# Changing a minibinder against rice germin-like protein 1-4

The target was the cupin type-1 domain of germin-like protein 1-4 from Oryza sativa subsp. japonica. Its site was a largely hydrophobic surface of β-strands, bordered by loops and short helices.

Target sequence: PGLGKPADVYSGNPMGSAVTAATVERIPGLNTLGVSMARVDYAPWGGANPPHSHPRATEILFVADGLLEVGFVVATAAPASSRLITRVVPKGGVFVFPRGLLHYERSVGEKPAVAISAFDSQLPGTQAAADALFGSSSPAVPTDVLARAFQVDGGVVE

The binder had 63 residues, arranged as two helices joined by a loop.

Starting sequence: MTFEEFEELYFEYIESLEDYLEDFFEENPEFLEGGGDIRALFKAFATAFKRAKEFFEDVEAAN

Folding the sequences together gives this model.
């Protein structure tokens, strides 16, 4: 299936990555395992999956080739803050993004990177942070809310 | 538990998971090339998630 075939990360993908889902619909019995998987291809020198979350699943990422910087943000309580757990992960390495937390990945090497991502849900969901806040939400998050939250002029967030 | 204590345990857990998955892919390199029985790949990750669940349950129990 598509897990062994690289996707074209240079055309039509503005962030330099491409996700190829492994469908369980074609393989009887696999849907009972509660796992879904995808291959992610990243262009060298900064191809990225920008900040996003999977509301319904924890993700395990295995780096099959290349070099990826990965990280997730976790909230702290005292003081209330956000902390980043991050690592540059080489081929053979693993990272885990806990359910629902904002996270990102980017290629930092000279060759394309490849990851196999697995999810503990058939329906993990994906919410891209920038798109949800500034892009495709409907109705839109009000411009004045965003401008104030990010401390920028309203024209910047329109 | 402090953030620093969690981070330390998290990376210890990551190292264990890396050993498991590296061993699987070293023994089954066909999966990285698009071959093999995909059921085995799904089962390997299902096992990995069971370990993840046990880790997070143990962290919660230590609170």
């Amino acid at each position: 299936p598509g897990l062994g075939k690289p996707a074209d990360v240079y055309s039509g993908n503005p962030m330099g990555s491409a996700v190829t889902a492994a469908t369980v619909e074609r393989i009887p019995g696999l849907n009972t395992l509660g796992v879904s998987m995808a291959r992610v291809d990243y262009a060298p020198w900064g191809g990225a999956n920008p900040p996003h979350s999977h509301p319904r699943a924890t993700e395990i990422l295995f780096v099959a080739d290349g070099l990826l910087e990965v990280g997730f943000v976790v909230a702290t309580a005292a003081p209330a803050s956000s902390r980043l757990i991050t690592r540059v992960v080489p081929k053979g390495g693993v990272f885990v993004f806990p359910r629902g937390l904002l996270h990102y990945e980017r290629s930092v090497g000279e060759k394309p990177a490849v990851a196999i991502s697995a999810f503990d849900s058939q329906l993990p969901g994906t919410q891209a942070a920038a798109d949800a806040l500034f892009g495709s939400s409907s109705p839109a998050v009000p411009t004045d809310v965003l401008a104030r939250a990010f401390q920028v002029d309203g024209g910047v967030v329109e | 538990m402090t953030f620093e204590e969690f981070e330390e345990l998290y990376f210890e857990y990551i190292e264990s998971l890396e050993d498991y998955l590296e061993d699987f892919f070293e023994e089954n390199p066909e999966f990285l090339e698009g071959g093999g029985d995909i059921r085995a790949l799904f089962k390997a990750f299902a096992t990995a998630f069971k370990r993840a669940k046990e880790f997070f349950e143990d962290v919660e129990a230590a609170n």

All structures and binding outcomes described here were computed rather than measured. Each design was made from, and compared with, the best one so far, called the incumbent. Changes always refer to the binder.

## 1. p.Glu33Lys/p.Ala48Leu/p.Phe49Leu

The combination p.Glu33Lys/p.Ala48Leu/p.Phe49Leu had essentially no effect on predicted binding. On helix 2, Leu49 kept the phenylalanine's contacts with target Val35, Ile60 and Ala118 through Asp120, losing only Thr58, so a smaller hydrophobe apparently sufficed. Binder Leu48 only grazed target Ile60, and Lys33 in the loop found no steady partner. The starting design remained the incumbent.

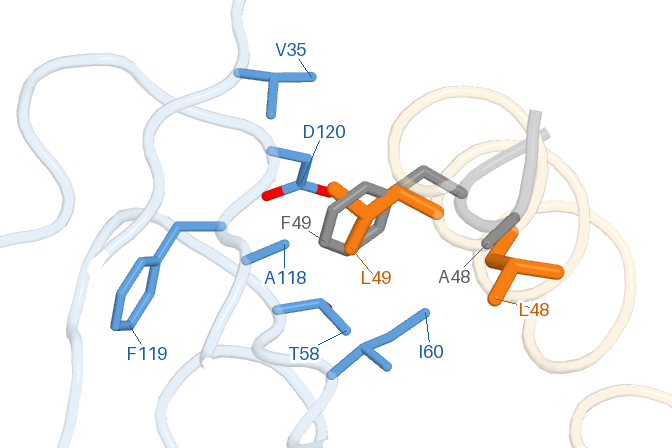
The changes p.Phe49Leu/p.Ala48Leu, with old side chains gray and new ones orange, beside target Val35, Thr58 and Ile60 in blue. Only one of the repeated predictions is pictured each time, with dashes for its possible hydrogen bonds; some don't hold up in repeat predictions, and the text doesn't count them.

## 2. p.Ile14Trp

Introducing p.Ile14Trp gave a probable decline in predicted binding, and it was not kept. Ile14 on helix 1 had rested against target Phe95 and Val96. Tryptophan added a hydrogen bond to the target's Val94 backbone but lost Val96, while binder Tyr10 and Phe11 also lost packing. The bulky indole may have disturbed its neighbours.

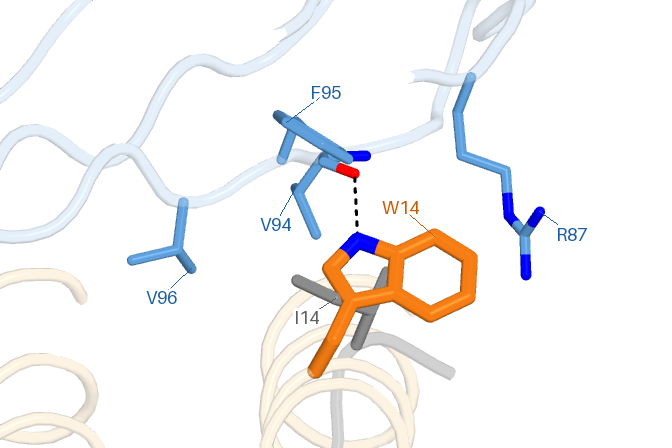
The change p.Ile14Trp beside target Val94, Phe95 and Val96.

## 3. p.Phe3Leu/p.Arg39Glu/p.Lys43Gln

The computed result for p.Phe3Leu/p.Arg39Glu/p.Lys43Gln was practically unaltered binding, so the incumbent stayed. Near the start of helix 1, Leu3 lost target Ile85 but still covered Val74, Thr76 and Arg83, plausibly because it remained nonpolar. On helix 2, Glu39 gave up target Ile27, and Gln43 stayed at the fringe of the interface.

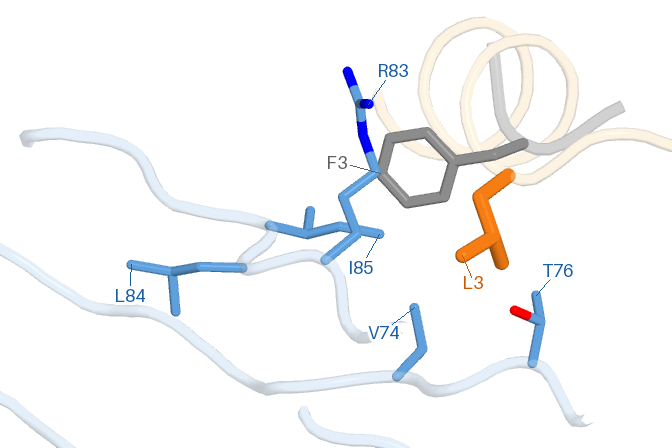
The change p.Phe3Leu beside target Val74, Thr76, Arg83 and Ile85.

## 4. p.Phe3Ser/p.Tyr10Ile/p.Leu41Phe

With p.Phe3Ser/p.Tyr10Ile/p.Leu41Phe present, modelled binding appeared diminished, and the design was set aside. Tyr10 on helix 1 had lain against target Phe72, Ile85, Phe95 and Val96, hydrogen bonding to the Val96 backbone. Isoleucine lost that bond along with Ile85 and Phe95, and binder Ser3 retained only target Arg83. Either loss could have outweighed the new contact between Phe41 on helix 2 and target Ile116.

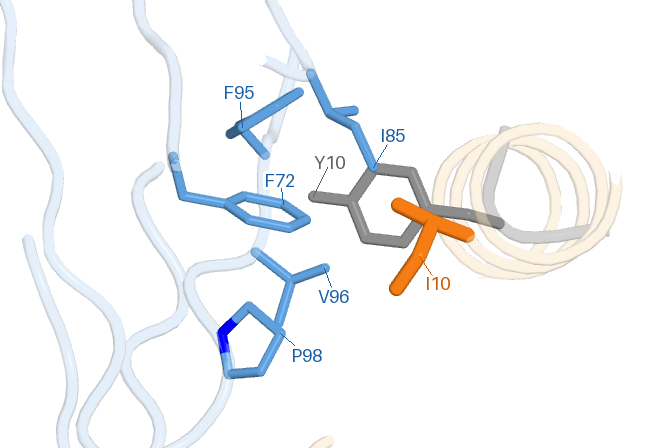
The change p.Tyr10Ile beside target Phe72, Ile85, Phe95 and Val96.

## 5. p.Ile38Tyr

The change p.Ile38Tyr had no appreciable effect on predicted binding and was not retained. Ile38 on helix 2 had only brushed target Leu3 and Ile27. Tyrosine packed against both and hydrogen bonded to the backbone of target Leu3 and Gly4. The contacts did not explain why these additions brought no benefit.

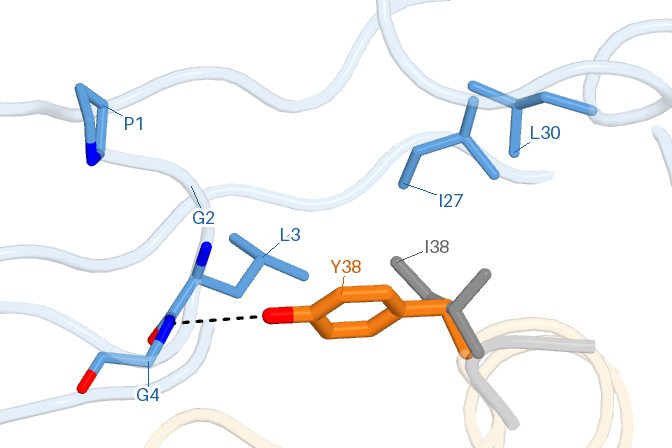
The change p.Ile38Tyr beside target Leu3, Gly4 and Ile27.

## 6. p.Glu4Asp

Introducing p.Glu4Asp produced no real shift in predicted binding, leaving the incumbent in place. Both acids formed a salt bridge from helix 1 to target Arg83, suggesting that the shorter side chain still had enough reach.

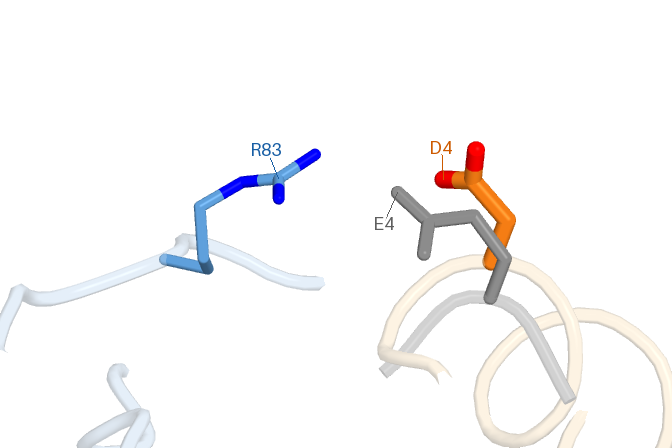
The change p.Glu4Asp beside target Arg83.

## 7. p.Tyr10Val/p.Phe11Tyr/p.Ile38Leu/p.Lys43Tyr

For p.Tyr10Val/p.Phe11Tyr/p.Ile38Leu/p.Lys43Tyr, computed binding was weaker, and the changes were dropped. Binder Val10 lost target Phe95 and Val96, including the backbone hydrogen bond. Its neighbour Tyr11 exchanged target Phe95 for a bond to the Thr86 backbone. Binder Leu38 and Tyr43 both gained packing, which pointed to helix 1 as the likelier source of the decline.

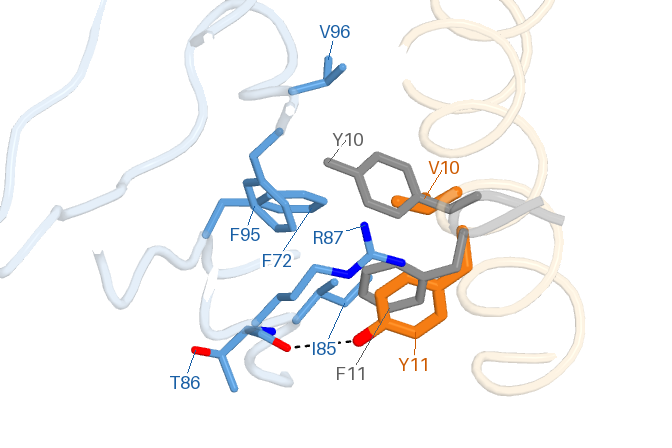
The changes p.Tyr10Val/p.Phe11Tyr beside target Thr86, Phe95 and Val96.

## 8. p.Ile38Glu/p.Lys43Glu/p.Ala48Leu

In the presence of p.Ile38Glu/p.Lys43Glu/p.Ala48Leu, predicted binding appeared enhanced, and this design became the incumbent. All three positions lay on helix 2. Glu43 settled against target Leu33, which lysine had only grazed, while Glu38 and Leu48 made marginal contact with target Pro1 and Ile60, respectively. Added negative charge may have helped, but these modest differences did not explain the gain or single out one change.

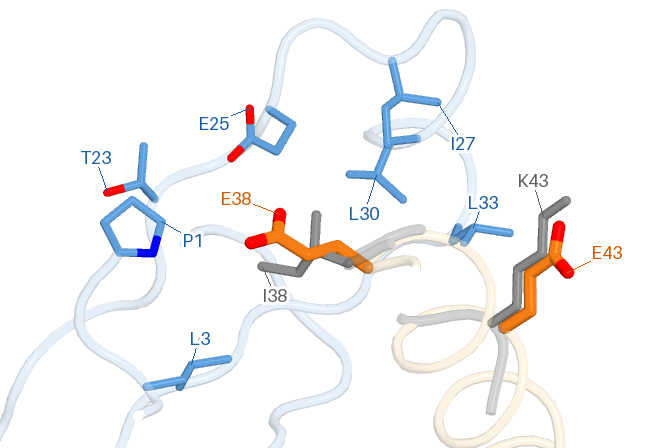
The changes p.Ile38Glu/p.Lys43Glu beside target Pro1, Ile27 and Leu33.

## 9. p.Phe3Asp/p.Phe11Gln/p.Glu18Leu

The combination p.Phe3Asp/p.Phe11Gln/p.Glu18Leu greatly weakened predicted binding and was discarded. In the incumbent, the two phenylalanines together covered target Val74, Arg83, Ile85, Arg87 and Phe95, while Glu18, further along helix 1, hydrogen bonded to the target's Val94 backbone. The altered binder could not be placed reliably, so its contacts were unknown. Removing two nonpolar rings and a hydrogen bond acceptor at once plausibly undermined the helix's hold.

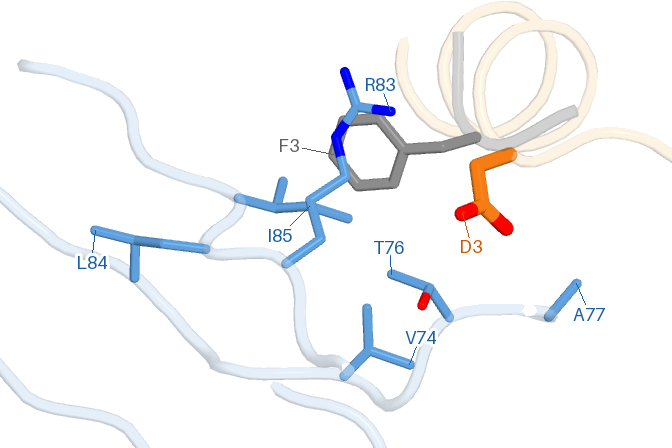
The change p.Phe3Asp with target Val74, Arg83 and Ile85.

## 10. p.Phe3Tyr/p.Leu21Ile/p.Glu43Met/p.Phe49Val

Introducing p.Phe3Tyr/p.Leu21Ile/p.Glu43Met/p.Phe49Val brought a steep decline in predicted binding, so the incumbent stood. Binder Tyr3 lost target Val74, and binder Val49 lost target Thr58, whereas Ile21 and Met43 kept their predecessors' partners. A hydroxyl may have suited the nonpolar patch around position 3 poorly, and β-branched residues are less favorable in helices. The contacts alone did not account for so large a drop.

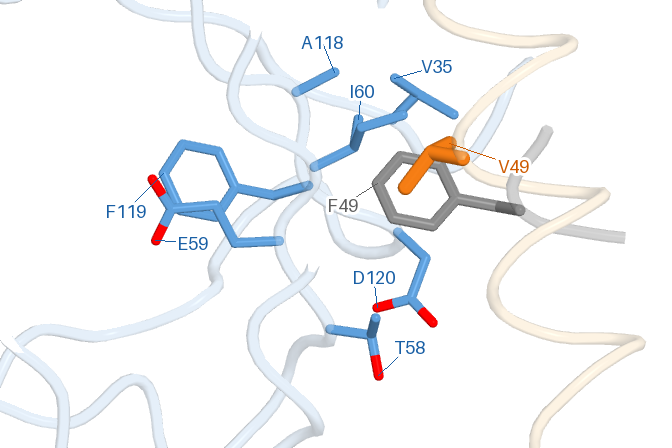
The change p.Phe49Val beside target Val35, Thr58, Ile60 and Phe119.

## 11. p.Ala52Thr

The computed outcome for p.Ala52Thr was tighter binding, and the change was carried forward. Ala52 on helix 2 had made no lasting contact, whereas threonine lightly touched target Thr58, Ile60 and Val96. Its slightly larger side chain may have filled a gap, although contacts this faint offered only a tentative explanation.

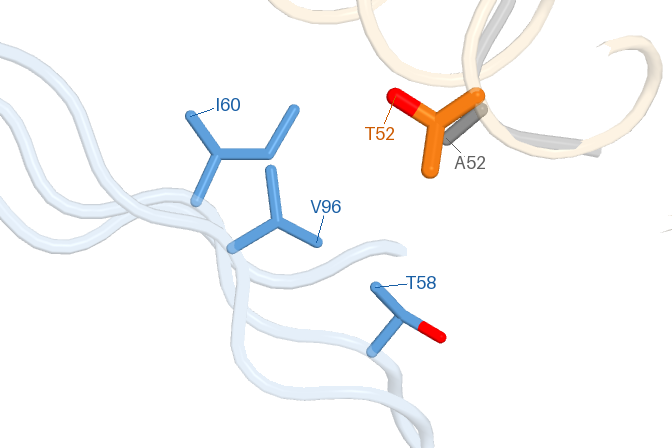
The change p.Ala52Thr beside target Thr58, Ile60 and Val96.

## 12. p.Phe3Gln/p.Arg39His/p.Phe56Trp

With p.Phe3Gln/p.Arg39His/p.Phe56Trp present, modelled binding appeared sharply diminished, and the design was rejected. Binder Gln3 lost target Val74, Thr76 and Ile85, and the adjacent Glu4 lost its salt bridge. On helix 2, His39 traded target Ile27 and Pro28 for Leu30, while Trp56 kept target Pro98 but lost Val96. A polar residue at position 3 was again a plausible cause, though not an isolated one.

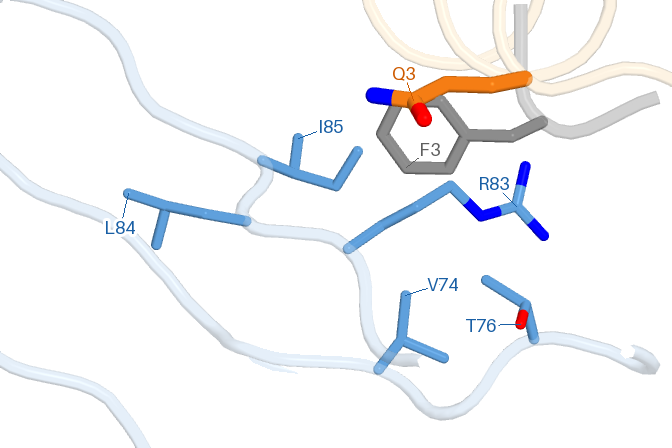
The change p.Phe3Gln beside target Val74, Thr76, Arg83 and Ile85.

## 13. p.Arg39Tyr

The change p.Arg39Tyr left predicted binding about the same and was not adopted. Arginine had contacted target Ile27 and hydrogen bonded to the Pro28 backbone. Tyrosine instead leaned on target Leu30 and Leu33, suggesting that the arginine's interactions were dispensable.

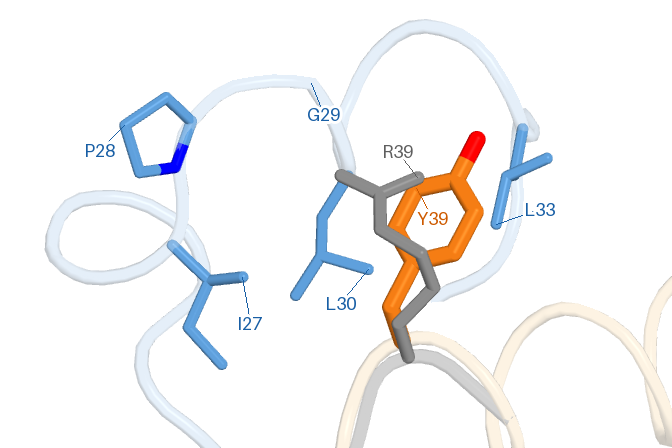
The change p.Arg39Tyr beside target Ile27, Pro28, Leu30 and Leu33.

## 14. p.Glu4Asp/p.Glu30Asp/p.Arg39Ile

Introducing p.Glu4Asp/p.Glu30Asp/p.Arg39Ile yielded no clear shift in predicted binding, and the incumbent remained. Binder Asp4 preserved the salt bridge to target Arg83, and loop position 30 had no steady partner before or after. Binder Ile39 kept target Ile27 without the bond to Pro28, further evidence of a tolerant position.

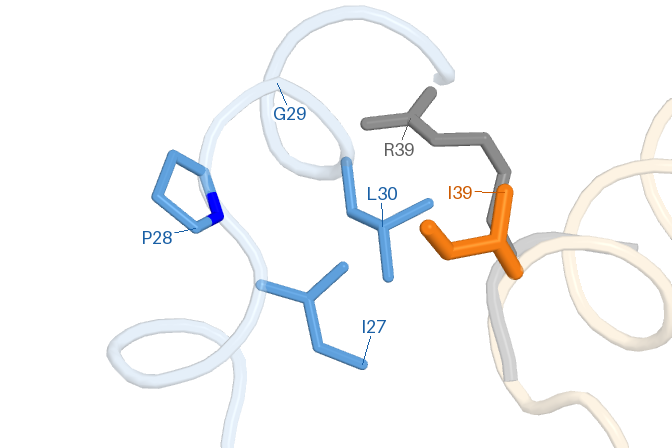
The change p.Arg39Ile beside target Ile27 and Pro28.

## 15. p.Tyr10Val/p.Phe11Gln/p.Phe25Met/p.Glu38Ile

For p.Tyr10Val/p.Phe11Gln/p.Phe25Met/p.Glu38Ile, computed binding was far weaker, and nothing was kept. Binder Val10 retained only target Ile85. Gln11 beside it replaced aromatic packing with hydrogen bonds to target Arg87 and the Thr86 backbone. Binder Met25 and Ile38 still met target Phe62 and Ile27, respectively. The new polar bonds apparently could not make up for two missing rings.

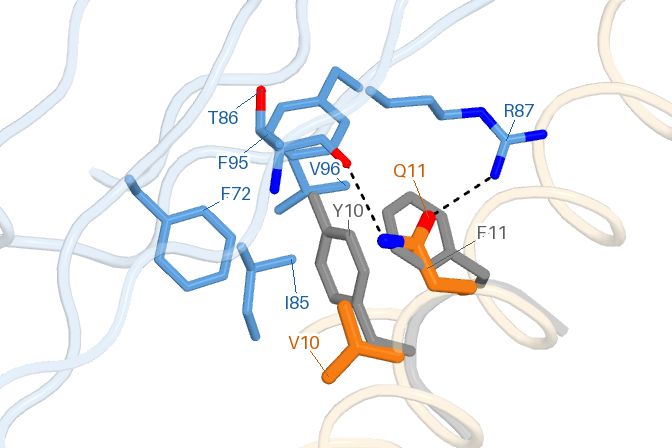
The changes p.Tyr10Val/p.Phe11Gln beside target Ile85, Thr86, Arg87 and Phe95.

## 16. p.Glu4Asp/p.Tyr13Leu/p.Glu26Lys/p.Phe31Ile

In the presence of p.Glu4Asp/p.Tyr13Leu/p.Glu26Lys/p.Phe31Ile, predicted binding appeared enhanced, making this the new incumbent. Here Asp4 only skimmed target Arg83, without the salt bridge. Positions 13 and 26 on helix 1 and 31 in the loop had no steady target contact before or after. Elsewhere, binder Leu32, Glu38 and Phe45 gained target Phe62, Pro1 and Ile116, respectively. The benefit may have come indirectly, from how the binder sat, and no single change could be credited.

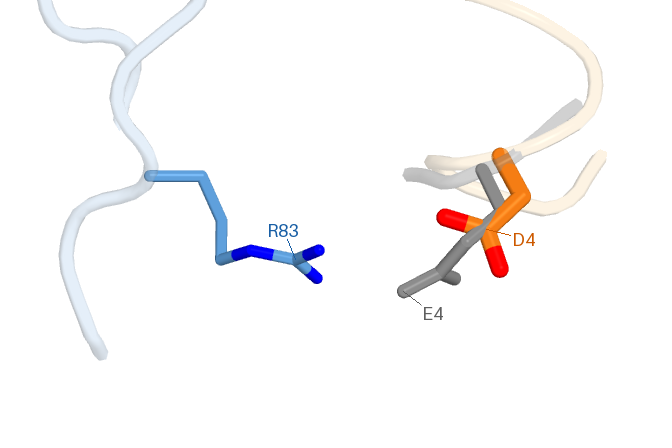
The change p.Glu4Asp with target Arg83.

## 17. p.Phe49Asn

The change p.Phe49Asn had no evident effect on predicted binding and was not carried forward. Asparagine gave up the ring's packing with target Val35, Thr58, Ile60 and Ala118, but kept Asp120 and hydrogen bonded to the Phe119 backbone. That bond may have compensated, together with new contacts from binder Thr52 and Phe56 to target Val96.

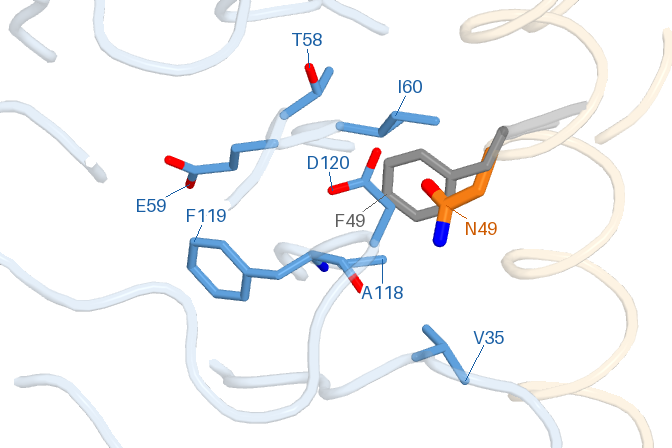
The change p.Phe49Asn beside target Ile60, Phe119 and Asp120.

## 18. p.Arg39Leu/p.Phe42Ile/p.Leu48Met

Introducing p.Arg39Leu/p.Phe42Ile/p.Leu48Met gave essentially no shift in predicted binding, so the incumbent held. On helix 2, Ile42 kept target Leu30 and Val35 while exchanging Val24, Ser36 and Met37 for Ile27 and Leu33. Binder Leu39 lost the bond to target Pro28, and binder Met48 kept target Ile60. One set of hydrophobic contacts seemed to substitute for another.

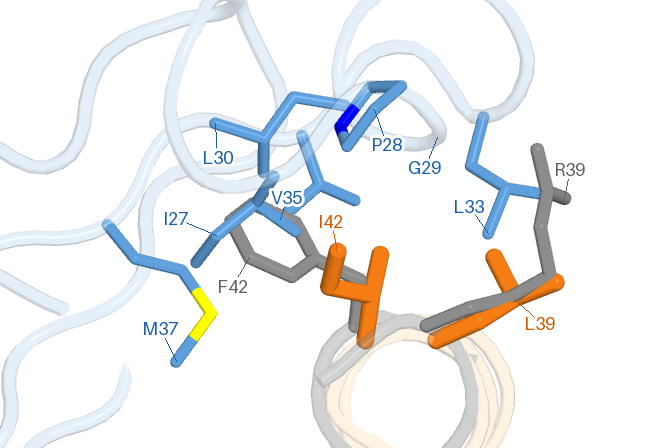
The changes p.Phe42Ile/p.Arg39Leu beside target Ile27, Leu30, Leu33 and Val35.

## The final design and what the target favored

Design 16 was the best overall, with predicted binding far better than at the start. It combined the changes of designs 8, 11 and 16: p.Glu4Asp/p.Tyr13Leu/p.Glu26Lys/p.Phe31Ile/p.Ile38Glu/p.Lys43Glu/p.Ala48Leu/p.Ala52Thr.

Final sequence: MTFDEFEELYFELIESLEDYLEDFFKENPEILEGGGDERALFEAFATLFKRTKEFFEDVEAAN

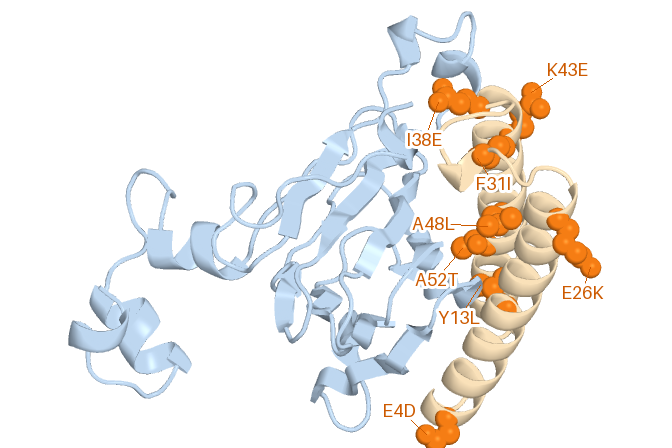
The final complex, with the target pale blue, the binder pale orange and side chains that differ from the start as orange spheres.

The predictions favored keeping the hydrophobic face of helix 1 against the target's strands. That meant phenylalanine or leucine at binder position 3 for target Val74, Tyr10 for both ring packing and a bond to the target's Val96 backbone, and Phe11 over target Ile85 and Phe95. This evidence came from combined changes. Binder Glu18, bonded to the target's Val94 backbone, and binder Phe45, over target Met37 and Ile60, also belonged to the interface but were never varied alone.

Helix 2 appeared more accommodating. Position 39 accepted varied chemistry, position 42 took phenylalanine or isoleucine, and position 49 took phenylalanine, leucine or asparagine. Predicted gains arose at or beyond the margins of the interface, with Thr52 the only one shown to help by itself.

The predictions argued against polar groups at position 3, smaller aliphatic residues at 10, glutamine at 11 and probably tryptophan at 14. They favored preserving that packed face and adjusting its surroundings over trading its contacts for extra hydrogen bonds.